# Nanobody mutations against a DUF222 domain-containing protein

The target is a DUF222 domain-containing protein from Mycobacteriaceae.

Target sequence: MELPQYPQPIEVASNDRSITVGVNAWGQPTGVQLTEDARRLAGAELAARIKALYEIAKTAALAVHNVEHHRETKTWMPSWPTANHVETLLRGLTF

Starting nanobody, numbered sequentially along the chain: EVQLVESGGGLVQPGGSLRLSCAASGRLFSLYSMAWYRQAPGKGRELVAGIAPDDDTIYADSVKGRFTISRDNAKNTLYLQMNSLRPEDTAVYYCAALAGVDSDDEDYWDSSVNYWGQGTLVTVSS

Modelled complex:
């Protein structure tokens, strides 16, 4: 019952910006944007890239919830991600 | 990767005001703590003001009541409103982003900064 409304969707793009995925505050997909370069990828490779970006976007959505939890309670949920976890995932992105 | 670009510095008389801006590029600006640091000639870099992702703020004693930090997450922009400027405020001002979580502690703001801007010069002189 503690899922706050957020003013903006969460979007995560690949480093080359060929793929952008979006999620809402609950981590549900809101869309995928592909360039022509992404559309030329083999289907299995494209699917793997989209999935990786969605995992990052879902992690970021939960991190936003952790920020709101901290605003409300002045404590962090230790099992929820923070900016450090999201940063680690983004730095690990190879596409 | 977050890139930070400061603007708004310049020459101003004592008692004057300036507003610094820091434009952030990159993903998920709203998750980072943001801060302004400054470095006067011949001195070390010091925290001026910080703002946590939940909008809690901290200020150096030397600027309390004169400076106001704020952020606009929709525009990925950090601001510093500087009023009642003094010659000792002369410095290069740096925008910074921090991914850590213990923003309530002054030692956190002195620890690892994840990204730095290039700096903008503020000169307060008669």
């Amino acid at each position: 019952m503690e899922l706050p409304q957020y003013p903006q969707p969460i979007e995560v793009a690949s480093n080359d910006r060929s793929i952008t995925v979006g999620v809402n505050a609950w981590g549900q997909p809101t869309g995928v944007q592909l360039t022509e370069d992404a559309r030329r990828l083999a289907g299995a490779e494209l699917a793997a890239r989209i999935k990786a970006l969605y995992e990052i976007a879902k992690t970021a959505a939960l991190a936003v919830h952790n920020v709101e939890h901290h605003r409300e309670t002045k404590t962090w949920m230790p099992s929820w991600p923070t900016a450090n976890h999201v940063e680690t995932l983004l730095r690990g992105l190879t596409f | 990767e977050v890139q930070l670009v400061e603007s708004g510095g310049g020459l101003v008389q004592p008692g004057g005001s300036l507003r610094l801006s820091c434009a952030a590029s990159g993903r998920l600006f709203s998750l980072y703590s943001m801060a302004w640091y400054r470095q006067a000639p011949g001195k070390g870099r010091e925290l001026v003001a910080g703002i946590a992702p939940d909008d809690d703020t901290i200020y150096a004693d030397s600027v309390k009541g004169r400076f106001t930090i704020s952020r606009d997450n929709a525009k990925n922009t950090l601001y510093l409103q500087m009023n009642s400027l003094r010659p000792e405020d002369t410095a290069v001002y740096y925008c910074a982003a921090l991914a850590g979580v213990d923003s309530d502690d002054e030692d956190y703001w002195d620890s690892s900064v994840n990204y730095w801007g290039q700096g903008t010069l503020v000169t307060v002189s008669s």

All structures and binding changes described here are computed from predicted interfaces, not measured.

## The three CDR loops

Q: What does R27L/Y32G/P53E do to the starting nanobody?

A: R27 and Y32 sit in CDR1 and P53 in CDR2. Their contacts are unknown, because the starting design cannot be placed reliably on the target. The variant ranks worse. Its placement is also uncertain, so no contact explains the result.

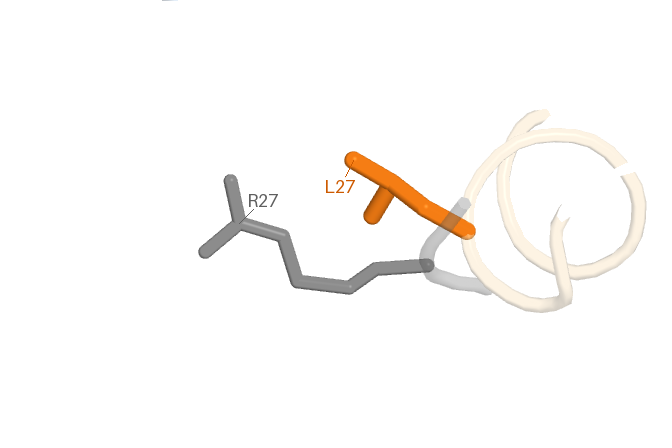
R27L, with the old binder laid onto the new pose and no target residue near enough to draw; close-ups show old side chains in gray, new ones in orange and target residues in blue. The close-ups each come from a single predicted structure, whose polar contacts are dashed; the text follows the consensus of the predictions, so the two can differ.

Q: How does D54N/A99E/D104N fare?

A: It neutralizes aspartates in CDR2 and CDR3 and adds an acid elsewhere in CDR3, all at positions without known partners. Predicted affinity decreases. With no dependable structure, the cause stays open.

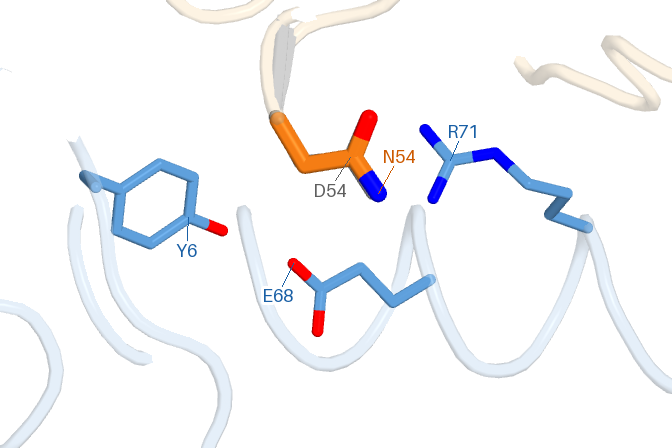
D54N near target Y6, E68 and R71, with the old binder laid onto the new pose.

Q: What about Y115W, at the end of CDR3?

A: A tyrosine with no established contacts gives way to a larger aromatic side chain. The variant underperforms the start in silico, and the complex remains too uncertain to say why.

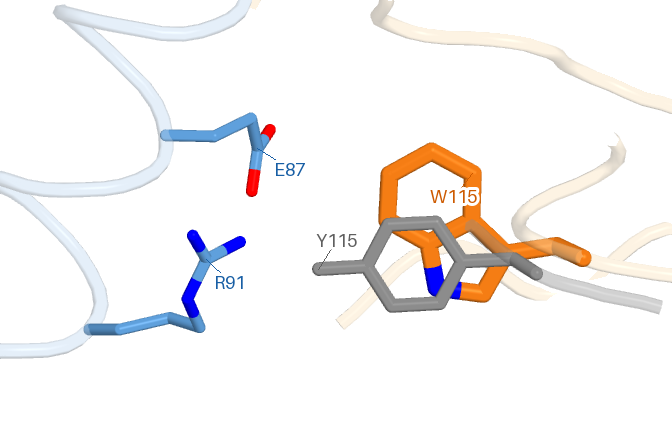
Y115W beside target E87 and R91.

Q: What follows from L31D in CDR1?

A: The leucine, whose partners are still unknown, becomes a negatively charged residue. This is expected to hurt. Losing hydrophobic surface may matter, but no reliable contacts support that inference.

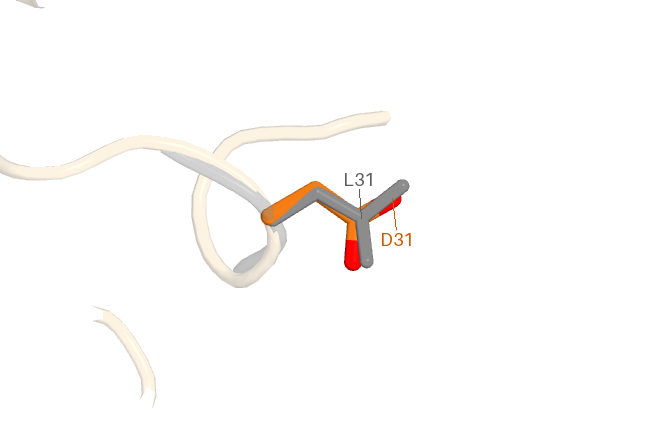
L31D, with the old binder laid onto the new pose and no target residue in range.

Q: How does D110R compare with the start?

A: It reverses a CDR3 charge that has no known partner. The ranking is about the same and the binding mode is still unresolved, so the start remains the best design so far.

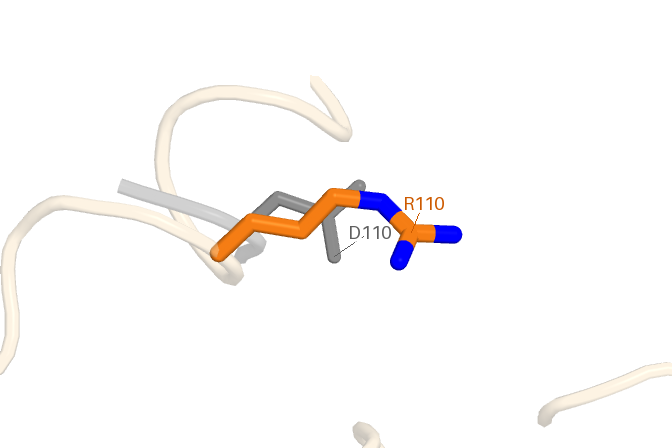
D110R, with no target residue close enough to draw.

Q: What does P53A do in CDR2?

A: The proline has no contacts that can be assigned. The variant ranks better and becomes the best design so far. The nanobody now has a credible position, with A53 resting against target V67 and hydrogen bonding through its backbone to target R71. Removing the rigid proline ring may let the loop settle, and a small nonpolar side chain suits valine. The earlier P53E also removed the ring, but brought a charge and other mutations with it.

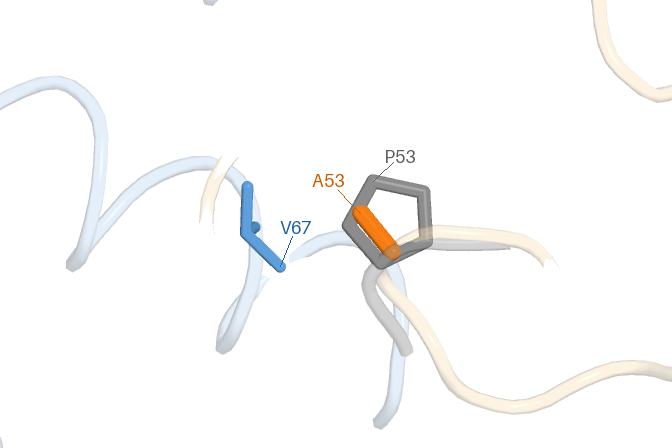
P53A next to target V67.

## CDR1 and the target's N-terminal segment

Q: With A53 in place, what does R27Y do?

A: Binder R27 lies against E11 in a target strand. Predicted affinity is essentially unchanged, and arginine stays. The tyrosine also lies against E11, which suggests that this contact does not depend on positive charge.

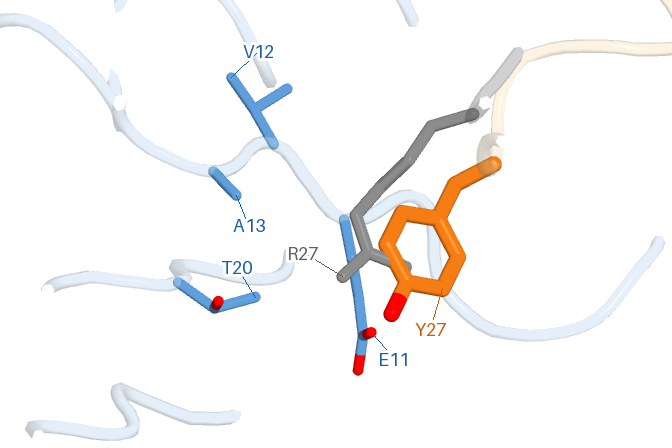
R27Y with target E11, V12, A13 and T20.

Q: What is the effect of S30F?

A: Binder S30 only grazes target V64. The variant outperforms the best design so far in silico and is carried forward. F30 nestles among target Y6, P7, I10 and V64, while binder L28 gains contact with target V12. The aromatic ring probably covers a hydrophobic patch that serine is too small and polar to use.

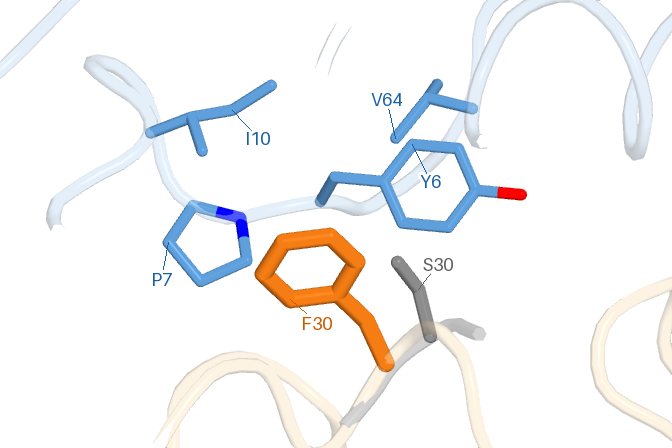
S30F with target Y6, P7, I10 and V64.

Q: And L28F, in the same loop?

A: Binder L28 touches target V12 and A60. The variant ranks worse, so leucine is kept. F28 retains those partners and reaches target I10, V86 and L90, but its neighbors lose contacts: R27 no longer hydrogen bonds to target N15, F30 leaves target I10, and L31 leaves target V86. The ring seems to compete for surface that the loop already uses.

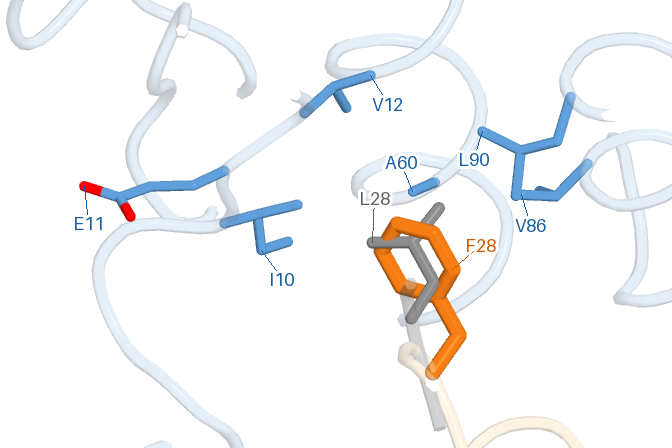
L28F among target I10, E11, V12, A60, V86 and L90.

## CDR2, CDR3 and the target's H70–W76 stretch

Q: What does D102Q do in CDR3?

A: Binder D102 has no lasting contact with the target. The variant ranks about level with the best design so far and is not kept. The neutral glutamine reaches target H70 and W76, but these contacts apparently add little.

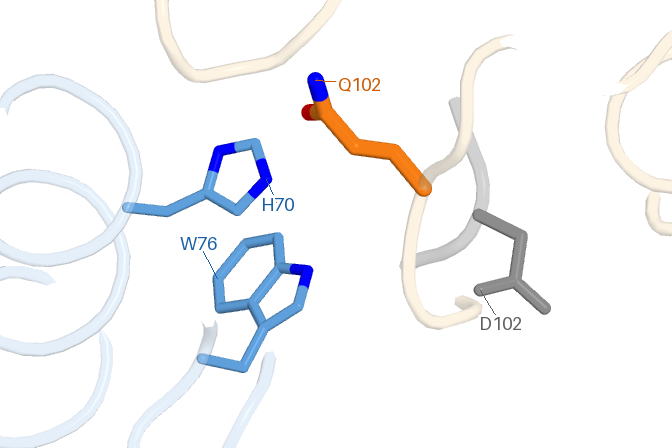
D102Q beside target H70 and W76.

Q: How does that mutation fare within A52L/D102Q/D104P?

A: Binder A52 in CDR2, like D102, lacks a steady partner, and D104 just brushes target H70. Predicted affinity increases, and all three mutations are adopted. Q102 lies against target W76 and forms a backbone hydrogen bond to it, while binder V101 loses contact with target W76 and T82. L52 and P104 make no steady contacts, so they may act by shaping the loops. D102Q alone was neutral, and no single mutation can take the credit.

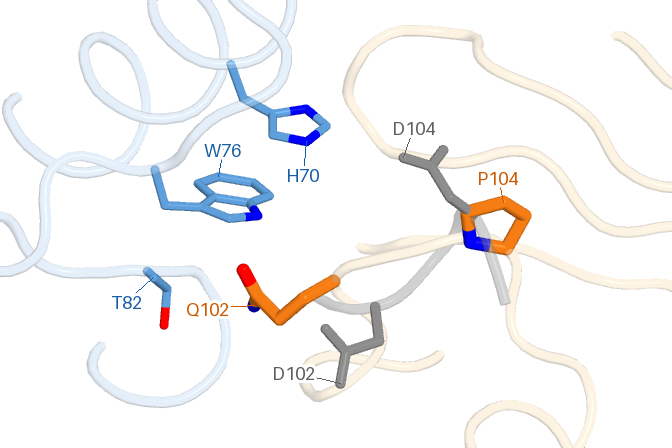
D102Q and D104P with target H70, W76 and T82.

Q: What comes of adding M34L/D54S/D56S?

A: Binder M34 in CDR1 has no steady target contact. In CDR2, D54 hydrogen bonds to target H70, touches target R71 and bonds to it through the backbone, while D56 skims target K74. The variant ranks better and becomes the best design so far. S54 preserves those interactions and also fits against H70. S56 lightly touches H70 and K74, and L34 has no steady partner. Smaller, neutral side chains may fit this helix more comfortably, though the three effects cannot be separated.

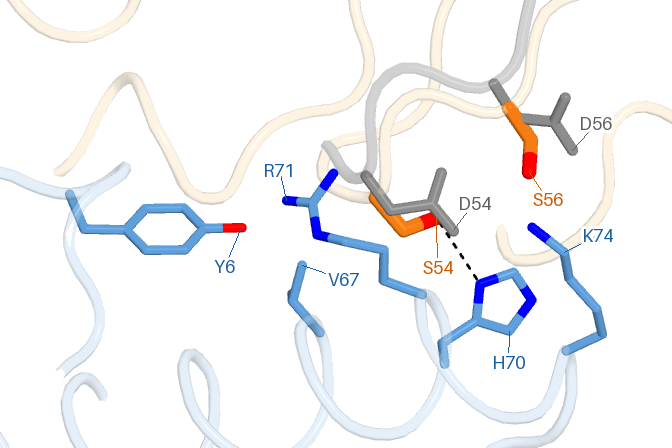
D54S and D56S with target Y6, V67, H70, R71 and K74.

## Loop positions in and around the interface

Q: How does R27Y/Y32F/S56N compare?

A: Binder R27 now contacts target A13 and L90, with hydrogen bonds to the A13 backbone and target N15. Binder Y32 touches and hydrogen bonds to target E87, and S56 grazes target H70 and K74. The variant ranks far worse and can no longer be placed reliably. Phenylalanine lacks the hydroxyl that can bond to E87, and arginine's bonds may be lost too. R27Y was neutral earlier, when R27 had different contacts, so the blame is uncertain.

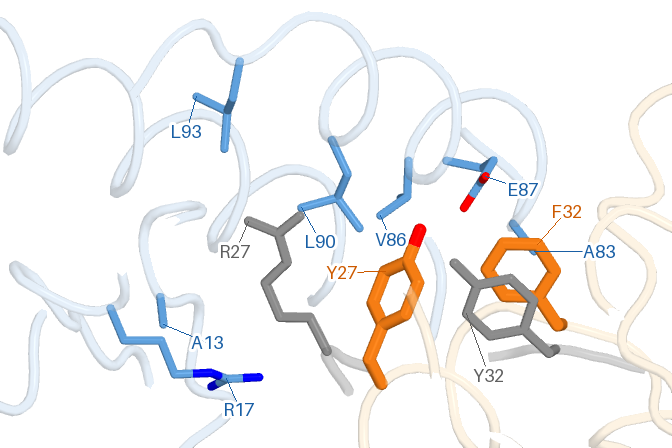
R27Y and Y32F laid onto the earlier design's pose, with target A13, R17, A83, V86, E87, L90 and L93.

Q: What does D110N do in CDR3?

A: Binder D110 makes no steady target contact. Predicted affinity decreases sharply. N110 has no steady partner either, but binder R27 loses its packing against target A13, as does Y32 against target E87. The effect appears indirect, and the contacts do not explain its size. D110R was neutral in the starting design, so any need for aspartate probably depends on context.

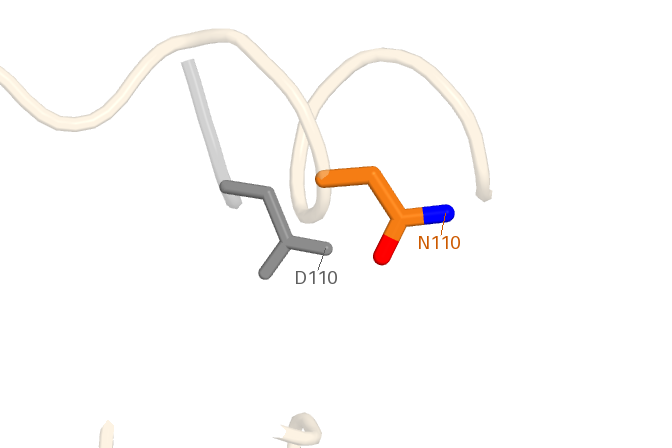
D110N, with no target residue within drawing range.

Q: What about nearby S112N?

A: Binder S112 also lacks a steady partner. The mutation is expected to hurt and is set aside. N112 gains no lasting contact, but binder V101 returns to target W76 and T82, and Q102 loses its backbone hydrogen bond to W76. CDR3 may shift into a less favorable arrangement.

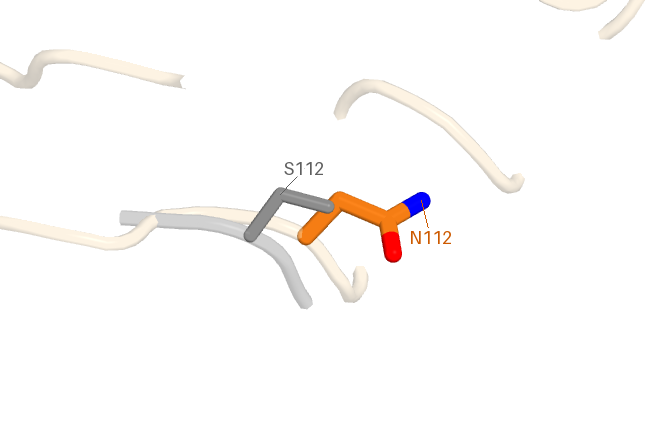
S112N, with no target residue near enough to show.

## CDR1, CDR3 and the target's helices

Q: How does L28Y/L31F/A99T fare?

A: Binder L28 touches target V12 and A60, and L31 sits among target A60, A63, V64 and V86. Binder A99 lies against target A83 and E87 and shares a backbone-to-backbone hydrogen bond with target N84. In silico, the variant underperforms by a wide margin. It has no dependable pose. All three side chains grow, so crowding is plausible, although none can be singled out.

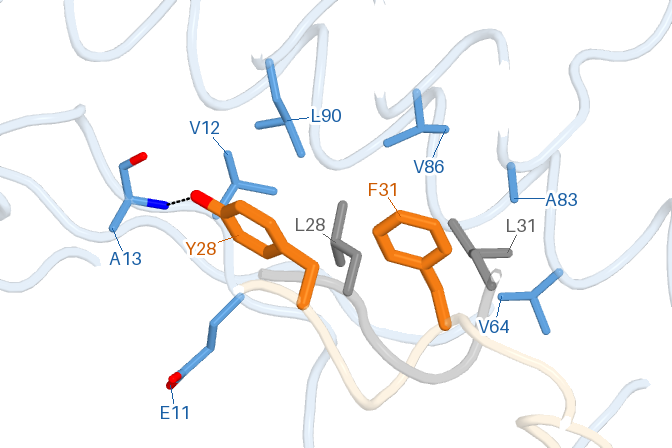
L31F and L28Y with target E11, V12, A13, V64, A83, V86 and L90.

Q: What does A99E do on its own?

A: It replaces the same alanine, next to target A83, N84 and E87. The variant ranks far worse, and its placement becomes uncertain. Glutamate probably lacks room and may be repelled by target E87. Both earlier variants that enlarged this position also ranked lower, though each carried other mutations.

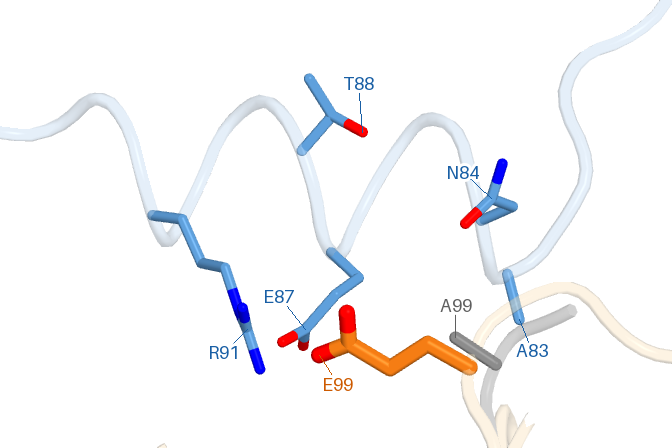
A99E laid onto the earlier design's pose, with target A83, N84, E87, T88 and R91.

Q: What is the effect of L31A?

A: It shortens the leucine that contacts target A60, A63, V64 and V86. Predicted affinity decreases greatly, and no reliable binding mode remains. Alanine likely leaves this hydrophobic site underfilled. A preference for leucine also fits the results for L31D and the variant containing L31F.

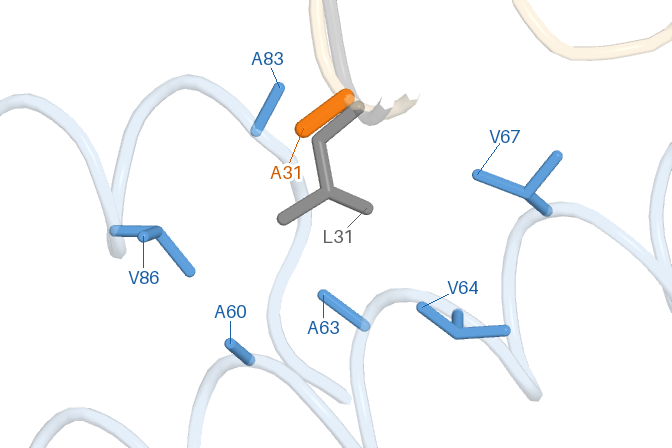
L31A laid onto the earlier design's pose, with target A60, A63, V64, V67, A83 and V86.

## The whole interface

The best design overall carries S30F/M34L/A52L/P53A/D54S/D56S/D102Q/D104P. It ranks far better than the start, and its interface is predicted with moderate confidence.

Final sequence: EVQLVESGGGLVQPGGSLRLSCAASGRLFFLYSLAWYRQAPGKGRELVAGILASDSTIYADSVKGRFTISRDNAKNTLYLQMNSLRPEDTAVYYCAALAGVQSPDEDYWDSSVNYWGQGTLVTVSS

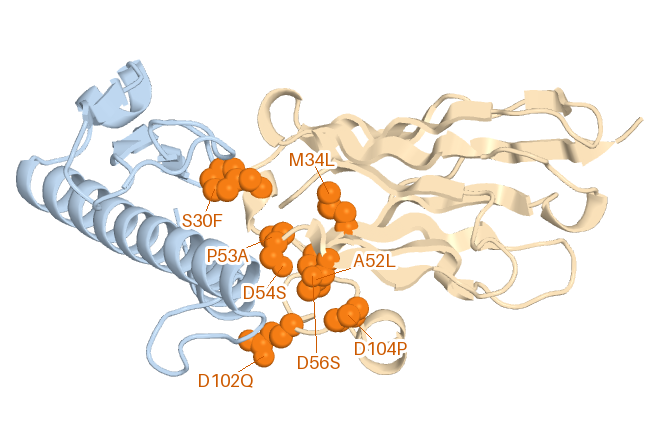
The final complex, with the target in pale blue, the binder in pale orange and side chains that differ from the start as orange spheres.

The predictions favor a hydrophobic CDR1 with closely matched side-chain sizes: an aromatic F30 against target Y6, P7, I10 and V64, leucine at 28 against target V12 and A60, and leucine at 31 against the helices. They favor small residues where the binder's backbone bonds to those helices, with A53 and S54 by target V67, H70 and R71, and A99 by target N84.

Polar contacts complete the modelled interface. Binder R27 bonds to target A13 and N15, Y32 and Y115 bond to target E87, D55 forms a salt bridge with target R71, and the Q102 backbone bonds to target W76. The support for S54 and Q102 comes only from combined mutations.

The predictions argue against enlarging L28, shrinking or charging L31, placing glutamate at 99, or replacing R27, Y32 and S56 together. They also favor keeping binder D110 and S112, where asparagine is expected to hurt even without steady contact with the target.